Target, a Cupin 2 conserved barrel domain-containing protein from Actinomycetes: MDKKSLTAAARQQLKLAASATSGRSSQTLYGGHTHSLRQTLIALTAGQSLAEHETHGEATLQVLTGTLILICGTNEWKGSPGDLLVIPSARHSVKAIDDAVFLLTVAK

Starting antibody Fv: VH: QVQLVQSGAEVKKPGASVKVSCKAFGYTFTLSRMHWVRQAPGQGLEWVGWINPSNGETNYAQKFQGRVTMTRDTSISTAYMELSRLRSDDTAVYYCARRSFGRNYLDIWGQGTMVTVSS VL: DIQMTQSPSSVSASVGDRVTIACRASESIYYALNWYQQRPGKAPQLLIYAADKRPSGVPSRFSGSGSGTDFTLTINSLQPEDFATYYCQQTFGQSHTFGGGTKLEIK

Computed backbone of the complex, before any changes:
Amino acid sequence: MDKKSLTAAARQQLKLAASATSGRSSQTLYGGHTHSLRQTLIALTAGQSLAEHETHGEATLQVLTGTLILICGTNEWKGSPGDLLVIPSARHSVKAIDDAVFLLTVAK
Amino acid sequence: QVQLVQSGAEVKKPGASVKVSCKAFGYTFTLSRMHWVRQAPGQGLEWVGWINPSNGETNYAQKFQGRVTMTRDTSISTAYMELSRLRSDDTAVYYCARRSFGRNYLDIWGQGTMVTVSS
Amino acid sequence: DIQMTQSPSSVSASVGDRVTIACRASESIYYALNWYQQRPGKAPQLLIYAADKRPSGVPSRFSGSGSGTDFTLTINSLQPEDFATYYCQQTFGQSHTFGGGTKLEIK
């Protein structure tokens, strides 16, 4: 049985993001080409964003720390710690307002 | 005891350069950006820029592009700001300020360094 | 650089009063706005971050609100130690510009 602390992993990812030129870091916690479920922990330092992309299949974004904005077209959703954002099928992006860590879950 | 200790006051003539230092104590210097903010006598706060101590990346206010250089020495946990081609309106108190880890605000400020530019 | 317009530039008030200070950005900064208090001769201190969040140790009489371009700092029931200058700061753009400040003076 595998167990991972999301609290510890989030703090580690923030440290890696703070040192990275891109201001971003990620760690796949579960998944791979033999799995239909993928869970990736992503850290963004404030002002950084994930570029627009389209997700094929279902996806959610769980905010672990910090404040972020999920943007799709003219719509935006504020994410705070403890929030779960359902990612739209259309093209979307994520922008950090302060340093943020979120768990991205993708099925398919 | 997280603190930032800055170098002493400077008096400069127009056209000269000044280099202010900011030594960090009590935290991991490379995990937090260092900002520089100035305040002319009787005036408001003016953001000058930041440096990321881990990689040396800098970001300057447009007004200071070409005149300001921010550097650091990680072996002594010290950040530097150099302002060149000084003019009288550069007279101000110059603060270094640490960005909070995990948050996008300035949580620890140095005591300030007065730079006076006069002929 | 994103311009920050802060109003009023000064205000006179009495202990116990409620005071509001406004800050407007030249373009949307979402929630990327901080408020600082500066007492005479001292370095600024953080009051509010991310538009409406109060850090530990800041009295509950201070509150922030707003998003996008329009923001407000509210001080309920002024205390003698609240007479200071207040600055907003945006952190959304590449430059982290401050507003011009609001000096709060005793009436």
């Amino acid at each position: 049985m595998d167990k991972k602390s999301l609290t510890a992993a989030a703090r580690q990812q923030l440290k890696l993001a703070a040192s990275a030129t891109s201001g971003r870091s990620s760690q796949t916690l579960y998944g791979g080409h033999t799995h239909s479920l993928r869970q990736t922990l992503i850290a963004l330092t404030a002002g950084q964003s994930l570029a627009e992309h389209e997700t094929h299949g279902e996806a959610t974004l769980q905010v672990l720390t910090g404040t972020l904005i999920l943007i799709c077209g003219t719509n935006e959703w504020k994410g705070s710690p403890g929030d779960l954002l359902v990612i739209p099928s259309a093209r979307h992006s994520v922008k950090a307002i302060d340093d943020a860590v979120f768990l991205l879950t993708v099925a398919k | 005891q997280v603190q930032l200790v800055q170098s002493g006051a400077e008096v400069k003539k127009p056209g000269a350069s000044v280099k202010v230092s900011c030594k960090a104590f009590g935290y991991t210097f490379t995990l937090s950006r260092m900002h520089w903010v100035r305040q002319a006598p009787g005036q408001g706060l003016e953001w000058v820029g930041w440096i990321n101590p881990s990689n040396g990346e800098t970001n300057y206010a447009q007004k200071f592009q070409g005149r300001v250089t921010m550097t650091r020495d990680t072996s002594i946990s010290t950040a530097y700001m150099e302002l060149s081609r000084l003019r009288s309106d550069d007279t101000a108190v110059y603060y270094c300020a640490r960005r909070s880890f995990g948050r996008n605000y300035l949580d620890i400020w140095g005591q300030g360094t007065m730079v006076t530019v006069s002929s | 650089d994103i311009q920050m317009t802060q109003s009023p530039s000064s205000v006179s008030a009495s202990v116990g009063d409620r005071v509001t200070i406004a800050c407007r950005a030249s373009e949307s900064i979402y929630y990327a706005l901080n408020w600082y208090q500066q007492r005479p001769g001292k370095a600024p201190q953080l009051l509010i971050y991310a538009a409406d969040k109060r850090p530990s140790g800041v009295p509950s009489r201070f509150s922030g609100s707003g998003s996008g371009t329009d923001f407000t700092l509210t001080i309920n029931s002024l205390q003698p130690e609240d007479f200071a200058t207040y600055y907003c700061q945006q952190t959304f753009g590449q430059s982290h510009t401050f507003g011009g400040g609001t000096k709060l003076e005793i009436k």

The site takes in a target helix (L14, K15, A18, S19), strand residues I69, E76, K78 and K95, and loops carrying T21, A46, I97, D98 and D99. Binder residues are marked heavy or light and numbered sequentially along each chain, not by an antibody scheme; unmarked residues are the target's. All structures are computer models, and all effects on binding are predicted from them, not measured. Each design modifies the incumbent, the best design so far.

Design 1 makes light Y31I in CDR-L1, where the tyrosine rests against I69 and K78. The edit is predicted to be harmless but no help, and the starting design remains the incumbent. The isoleucine lies against I97 instead, perhaps trading one nonpolar contact for another of similar worth.

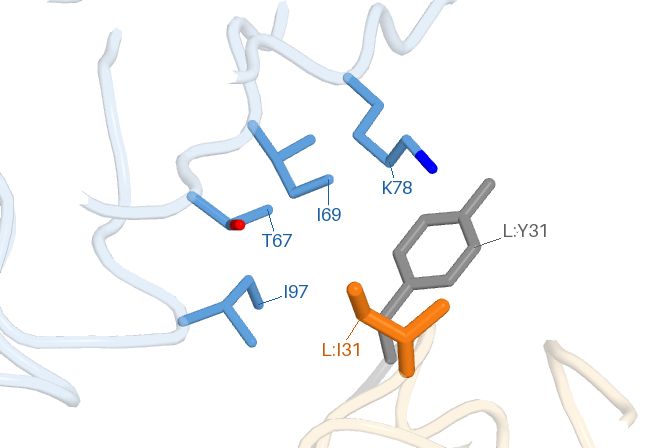
Light Y31I near T67, I69, K78 and I97, with the old side chain gray, the new one orange and target residues blue. Dashes in these pictures mark polar contacts in a single prediction; the text follows the consensus of the predictions, so the two can differ.

Design 2 tries heavy E57Q in CDR-H2, whose glutamate only grazes T21. The modelled interaction gets stronger, and this becomes the incumbent. The glutamine also just brushes T21, so the contacts do not explain the gain. A neutral amide may be easier to hold at the interface's edge than a charged carboxylate.

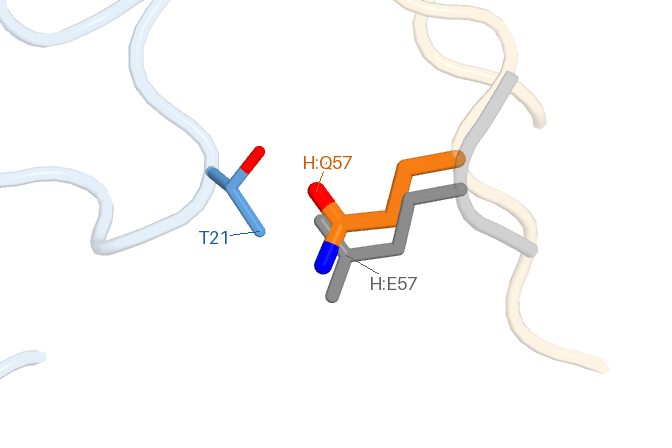
Heavy E57Q beside target T21.

Design 3 introduces heavy S100L at a CDR-H3 position with no lasting target contact. It is expected to be a stronger binder, and the edit joins heavy E57Q in the incumbent. The leucine does not engage the target either, but heavy F101 now reaches A18 and heavy N104 hydrogen-bonds to the backbone of I97. The benefit is probably indirect, through the shape of the loop.

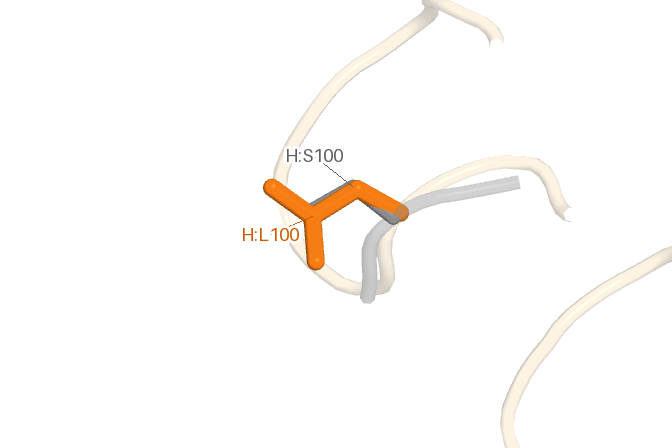
Heavy S100L, with no target residue near enough to draw.

Design 4 combines heavy F101L + light Y30S + light F92W. Heavy F101 lies across L14, K15 and A18; light Y30 covers I69, I71 and E76; light F92, in CDR-L3, leans on K95. The modelled interaction is about unchanged, so the incumbent stays. Heavy L101 keeps only L14, light S30 hydrogen-bonds to E76, and light W92 touches K95 and I97 while its backbone bonds to K95. Light Y49 also meets D98. Gains by the light chain may offset lost contact with the helix.

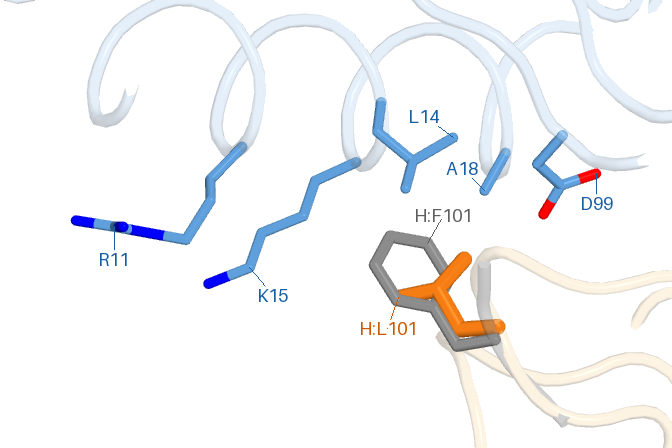
Heavy F101L with target R11, L14, K15, A18 and D99.

Design 5 is heavy Q57N + heavy F101L + light Y30A. The glutamine skims A20 and T21, the phenylalanine sits on the helix, and the tyrosine covers I69, I71 and E76. This is expected to be a weaker binder and is set aside. Heavy N57 grazes T21, heavy L101 again holds only L14, and light A30 scarcely reaches I69 and I97. All three side chains shrink with no new hydrogen bond in return, a plausible cause, though no single edit can be blamed.

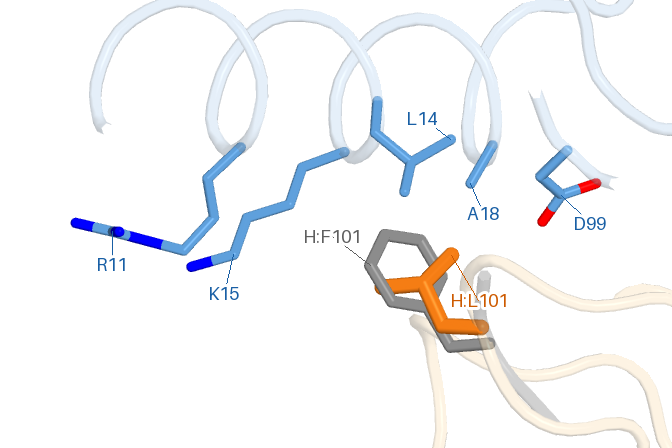
Heavy F101L amid target R11, L14, K15, A18 and D99.

Design 6 makes heavy R33Y in CDR-H1, where the arginine has only marginal contact with T45. The edit is predicted to be very harmful and is dropped. The variant cannot be placed reliably on the target, so its contacts are unknown. The arginine may support the neighboring loops or complement the acidic part of the site, or a rigid ring may simply not fit.

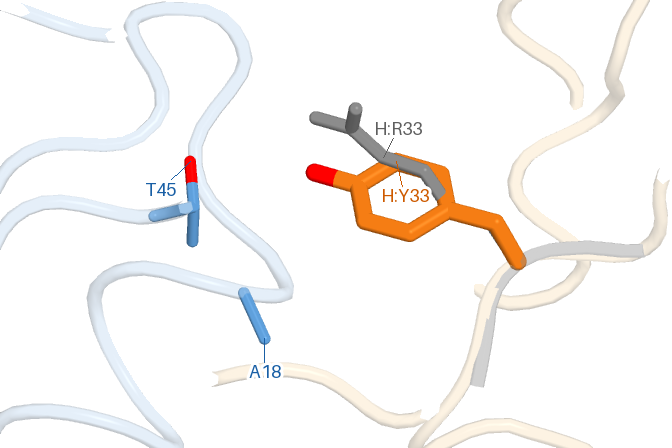
Heavy R33Y laid onto the earlier design's pose, with target A18 and T45.

Design 7 tests light F92W alone, replacing the ring that leans on K95. Predicted binding stays about level, and the incumbent holds. The tryptophan spreads over I69, K95 and I97, and its backbone hydrogen-bonds to K95. There appears to be room for a larger ring, but the added contact brings no clear gain by itself.

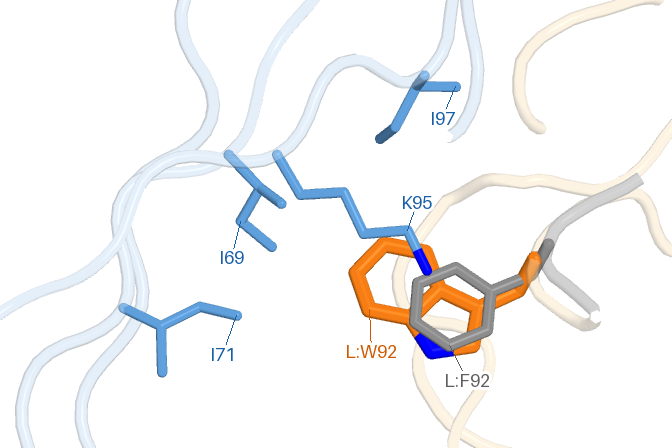
Light F92W with target I69, I71, K95 and I97.

Design 8 takes light Y30S alone, removing the ring over I69, I71 and E76. The edit is predicted to be harmless, without displacing the incumbent. The serine hydrogen-bonds to E76, and the backbone of light F92 gains a bond to K95. These polar contacts seem to make up for the lost packing.

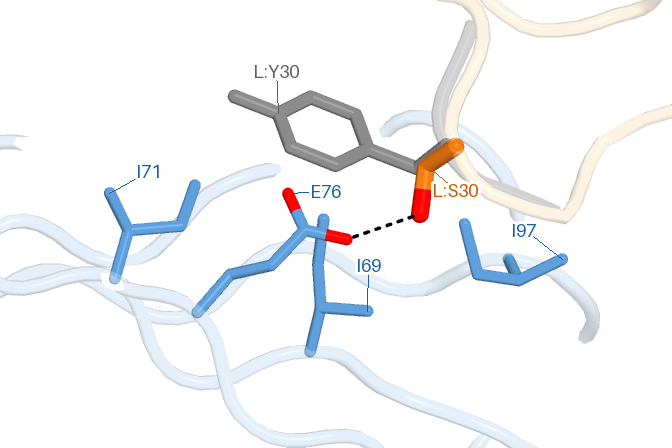
Light Y30S with target I69, I71, E76 and I97.

Design 9 introduces light R54L in CDR-L2, where the arginine has no persistent partner on the target. The modelled interaction hardly moves, and the edit is not kept. The leucine finds no partner either, which probably explains the indifference.

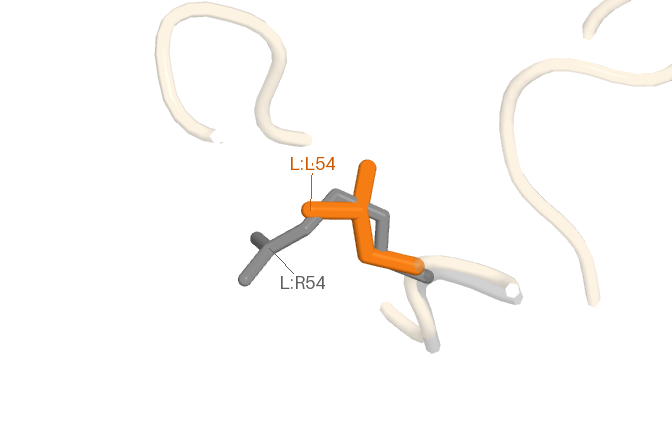
Light R54L, with no target residue within drawing range.

Design 10 joins heavy S54Y + light Y31F + light A32V. Heavy S54 sits against S19, light Y31 against I69 and K78, and light A32 against I97. The modelled interaction gets much weaker, and the incumbent stands. Each new residue keeps those partners, and light F31 adds T67 and I97. Elsewhere, however, heavy L31 loses K15, heavy F101 loses A18, and heavy N55 loses its hydrogen bond to the S19 backbone. Extra bulk at one or both small positions may lever the heavy chain off the helix, although the edits are not separated.

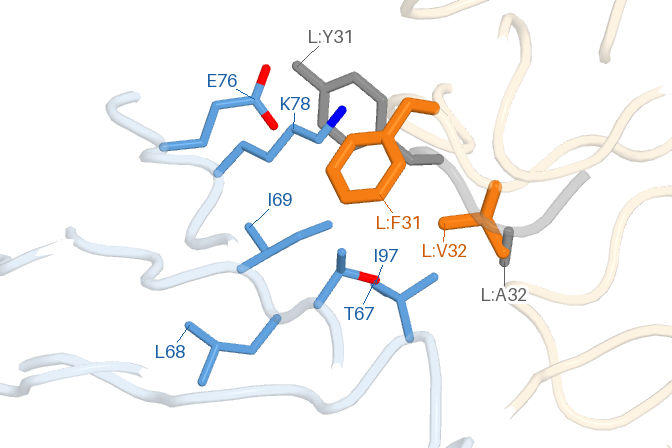
Light Y31F + light A32V with target T67, I69, K78 and I97 among those drawn.

Design 11 makes light D52E in CDR-L2, where the aspartate only just reaches K78. It is expected to bind about as well as the incumbent, which stays. The longer glutamate forms a salt bridge with K78, while light K53 leaves that like charge and hydrogen-bonds to T67. The electrostatics look tidier, but such a bridge may only repay the cost of shedding water and ordering flexible side chains.

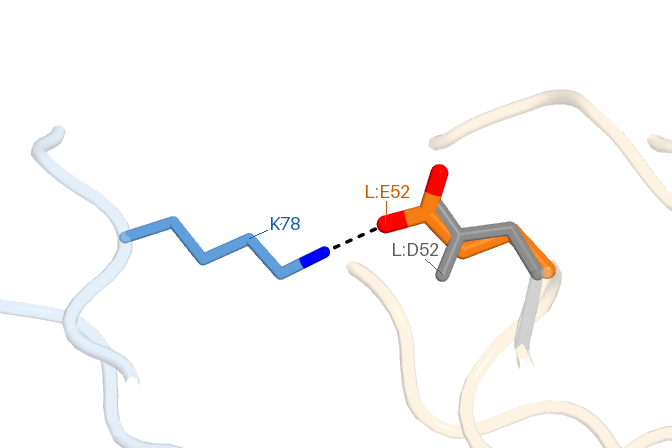
Light D52E beside target K78.

Design 12 tries heavy N104M in CDR-H3. The asparagine rests on A46 and hydrogen-bonds to the I97 backbone. A far weaker binder is expected, and the edit is discarded. Methionine still touches A46, but the bond to I97 goes and heavy F101 loses A18, even as heavy G102 gains a backbone-to-backbone bond with D99. A compact polar side chain probably seats this loop in a way that a longer nonpolar one cannot.

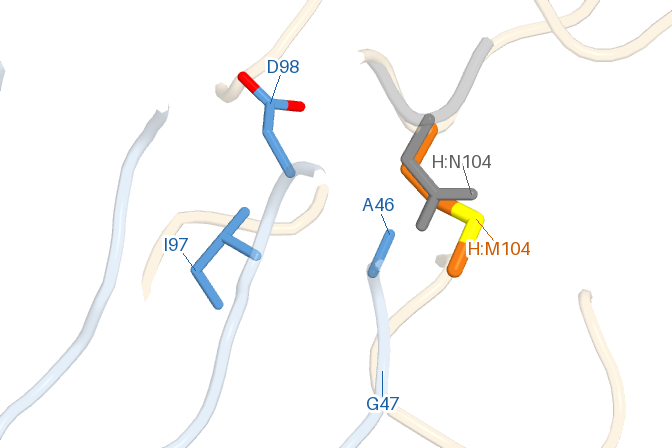
Heavy N104M with target A46, G47, I97 and D98.

Design 13 introduces heavy L31K in CDR-H1, where the leucine lies along K15. The edit is predicted to be harmful, so leucine stays. The new lysine makes no stable contact with the target, plausibly because K15 repels its positive charge.

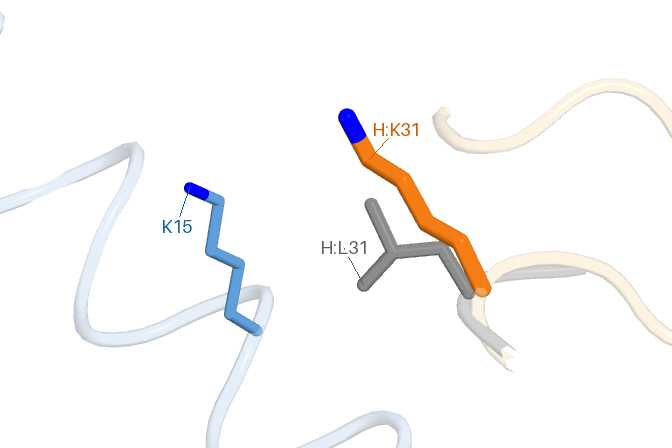
Heavy L31K beside target K15.

Design 14 combines light Y30S + light K53N + light F92W. The tyrosine covers I69, I71 and E76, the lysine sits near the like charge of K78, and the phenylalanine leans on K95. The set is predicted to be helpful, and all three edits enter the incumbent. Light S30 hydrogen-bonds to E76, light N53 has no regular partner, and light W92 touches K95 and I97 with a backbone bond to K95. Heavy G102 gains a backbone-to-backbone bond with D99, while heavy N104 loses its bond to I97, so that bond appears dispensable.

Relief of charge repulsion is a plausible contributor, since the other two edits are each neutral alone. But light K53N is not isolated, and design 11 relieves the same repulsion without benefit, so the credit belongs to the combination.

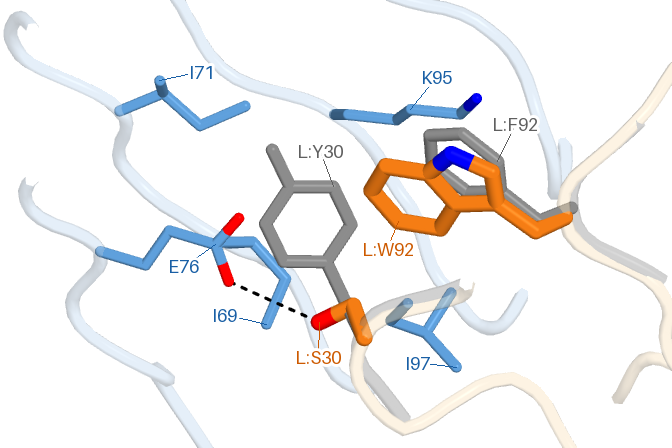
Light Y30S + light F92W with target I69, I71, E76, K95 and I97.

Design 15 repeats light D52E on the new incumbent, whose aspartate still only grazes K78. The modelled interaction holds steady, and the edit is left out. The salt bridge to K78 forms again and seems worth little whether light position 53 is lysine or asparagine.

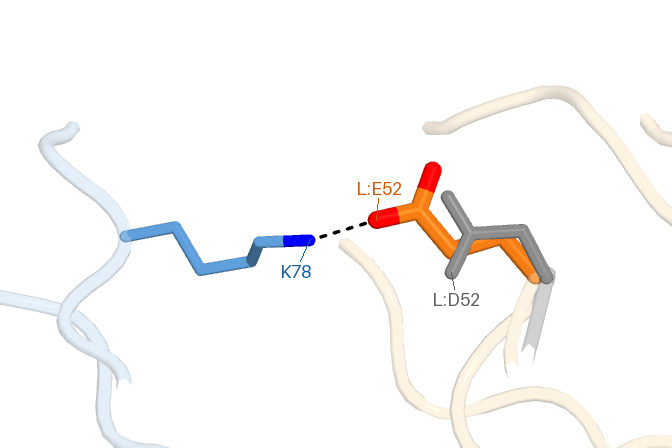
Light D52E next to target K78.

Design 16 makes heavy R103I, replacing the CDR-H3 arginine that forms a salt bridge with D98. The modelled interaction gets weaker, and arginine is retained. Isoleucine merely brushes D98 and D99. Heavy N104 picks up hydrogen bonds to I97 and D98, but these apparently cannot replace a positive charge facing this acidic loop.

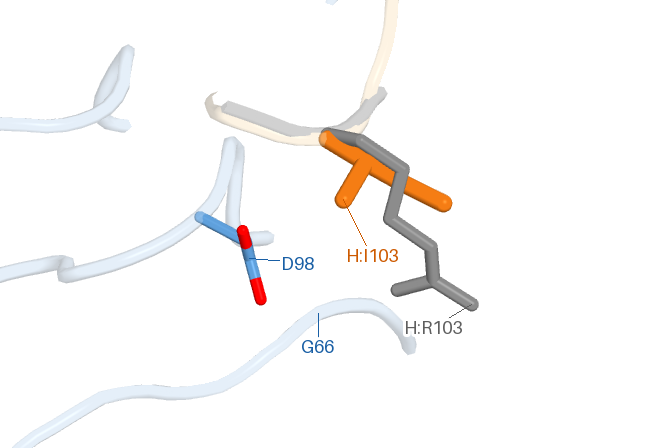
Heavy R103I with target G66 and D98.

Design 17 tries heavy L31D at the leucine lying along K15. The edit is predicted to be harmless, with no gain, and the incumbent is unchanged. The aspartate makes only slight contact with K15; light W92 gains I71 and light A32 loses I97. Set beside design 13, this suggests that an opposite charge can compensate for lost packing near K15, whereas a like charge cannot.

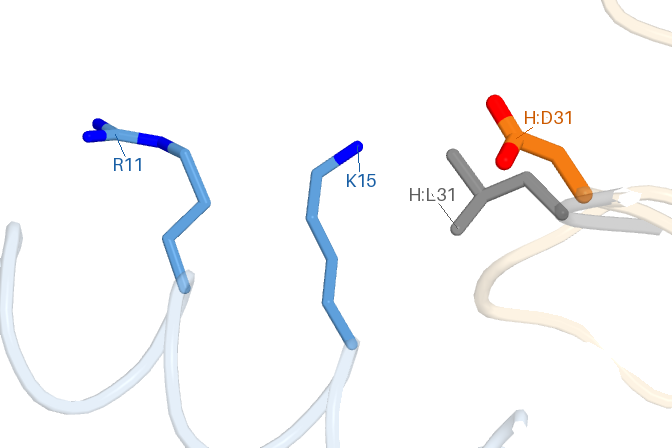
Heavy L31D with target R11 and K15.

The best overall is design 14, carrying heavy E57Q + heavy S100L + light Y30S + light K53N + light F92W. It is expected to be a far stronger binder than the start. Its interface is modelled with confidence, and in it heavy Q57 hydrogen-bonds to the T21 backbone.

Final sequence: VH: QVQLVQSGAEVKKPGASVKVSCKAFGYTFTLSRMHWVRQAPGQGLEWVGWINPSNGQTNYAQKFQGRVTMTRDTSISTAYMELSRLRSDDTAVYYCARRLFGRNYLDIWGQGTMVTVSS VL: DIQMTQSPSSVSASVGDRVTIACRASESISYALNWYQQRPGKAPQLLIYAADNRPSGVPSRFSGSGSGTDFTLTINSLQPEDFATYYCQQTWGQSHTFGGGTKLEIK

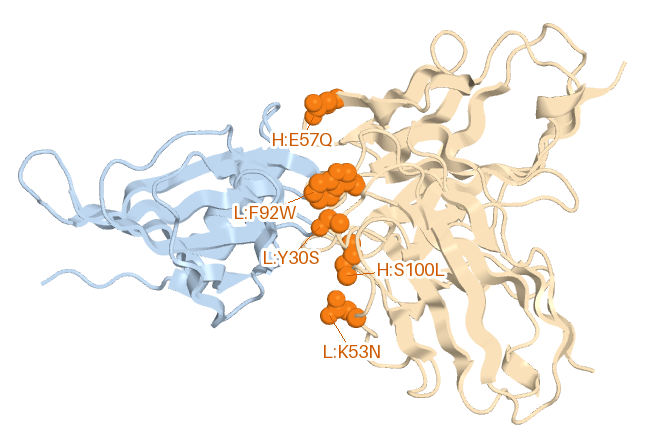
The whole final complex, target pale blue and binder pale orange, with side chains that differ from the start as orange spheres.

Against this target, the predictions favor a CDR-H3 that meets the acidic loop with positive charge: heavy R103 at D98 and heavy R99 at D99, supported by the backbone of heavy G102. They prefer asparagine to methionine at heavy 104, and leucine to serine at heavy 100 despite its lack of contact. Heavy F101 and heavy L31 supply nonpolar surface for the helix, while the neutral amides of heavy N52, N55 and Q57 bond to the target backbone from A18 to T21. On the light chain, the favored combination is serine at 30 facing E76, uncharged asparagine at 53 and tryptophan at 92 over K95 and I97.

The predictions argue against a positive charge at heavy 31, tyrosine in place of heavy R33, and removing the charge at heavy 103. They also disfavor shrinking heavy 57, heavy 101 and light 30 together, and the combination that enlarges heavy S54 and light A32. An added salt bridge to K78 offers no predicted gain.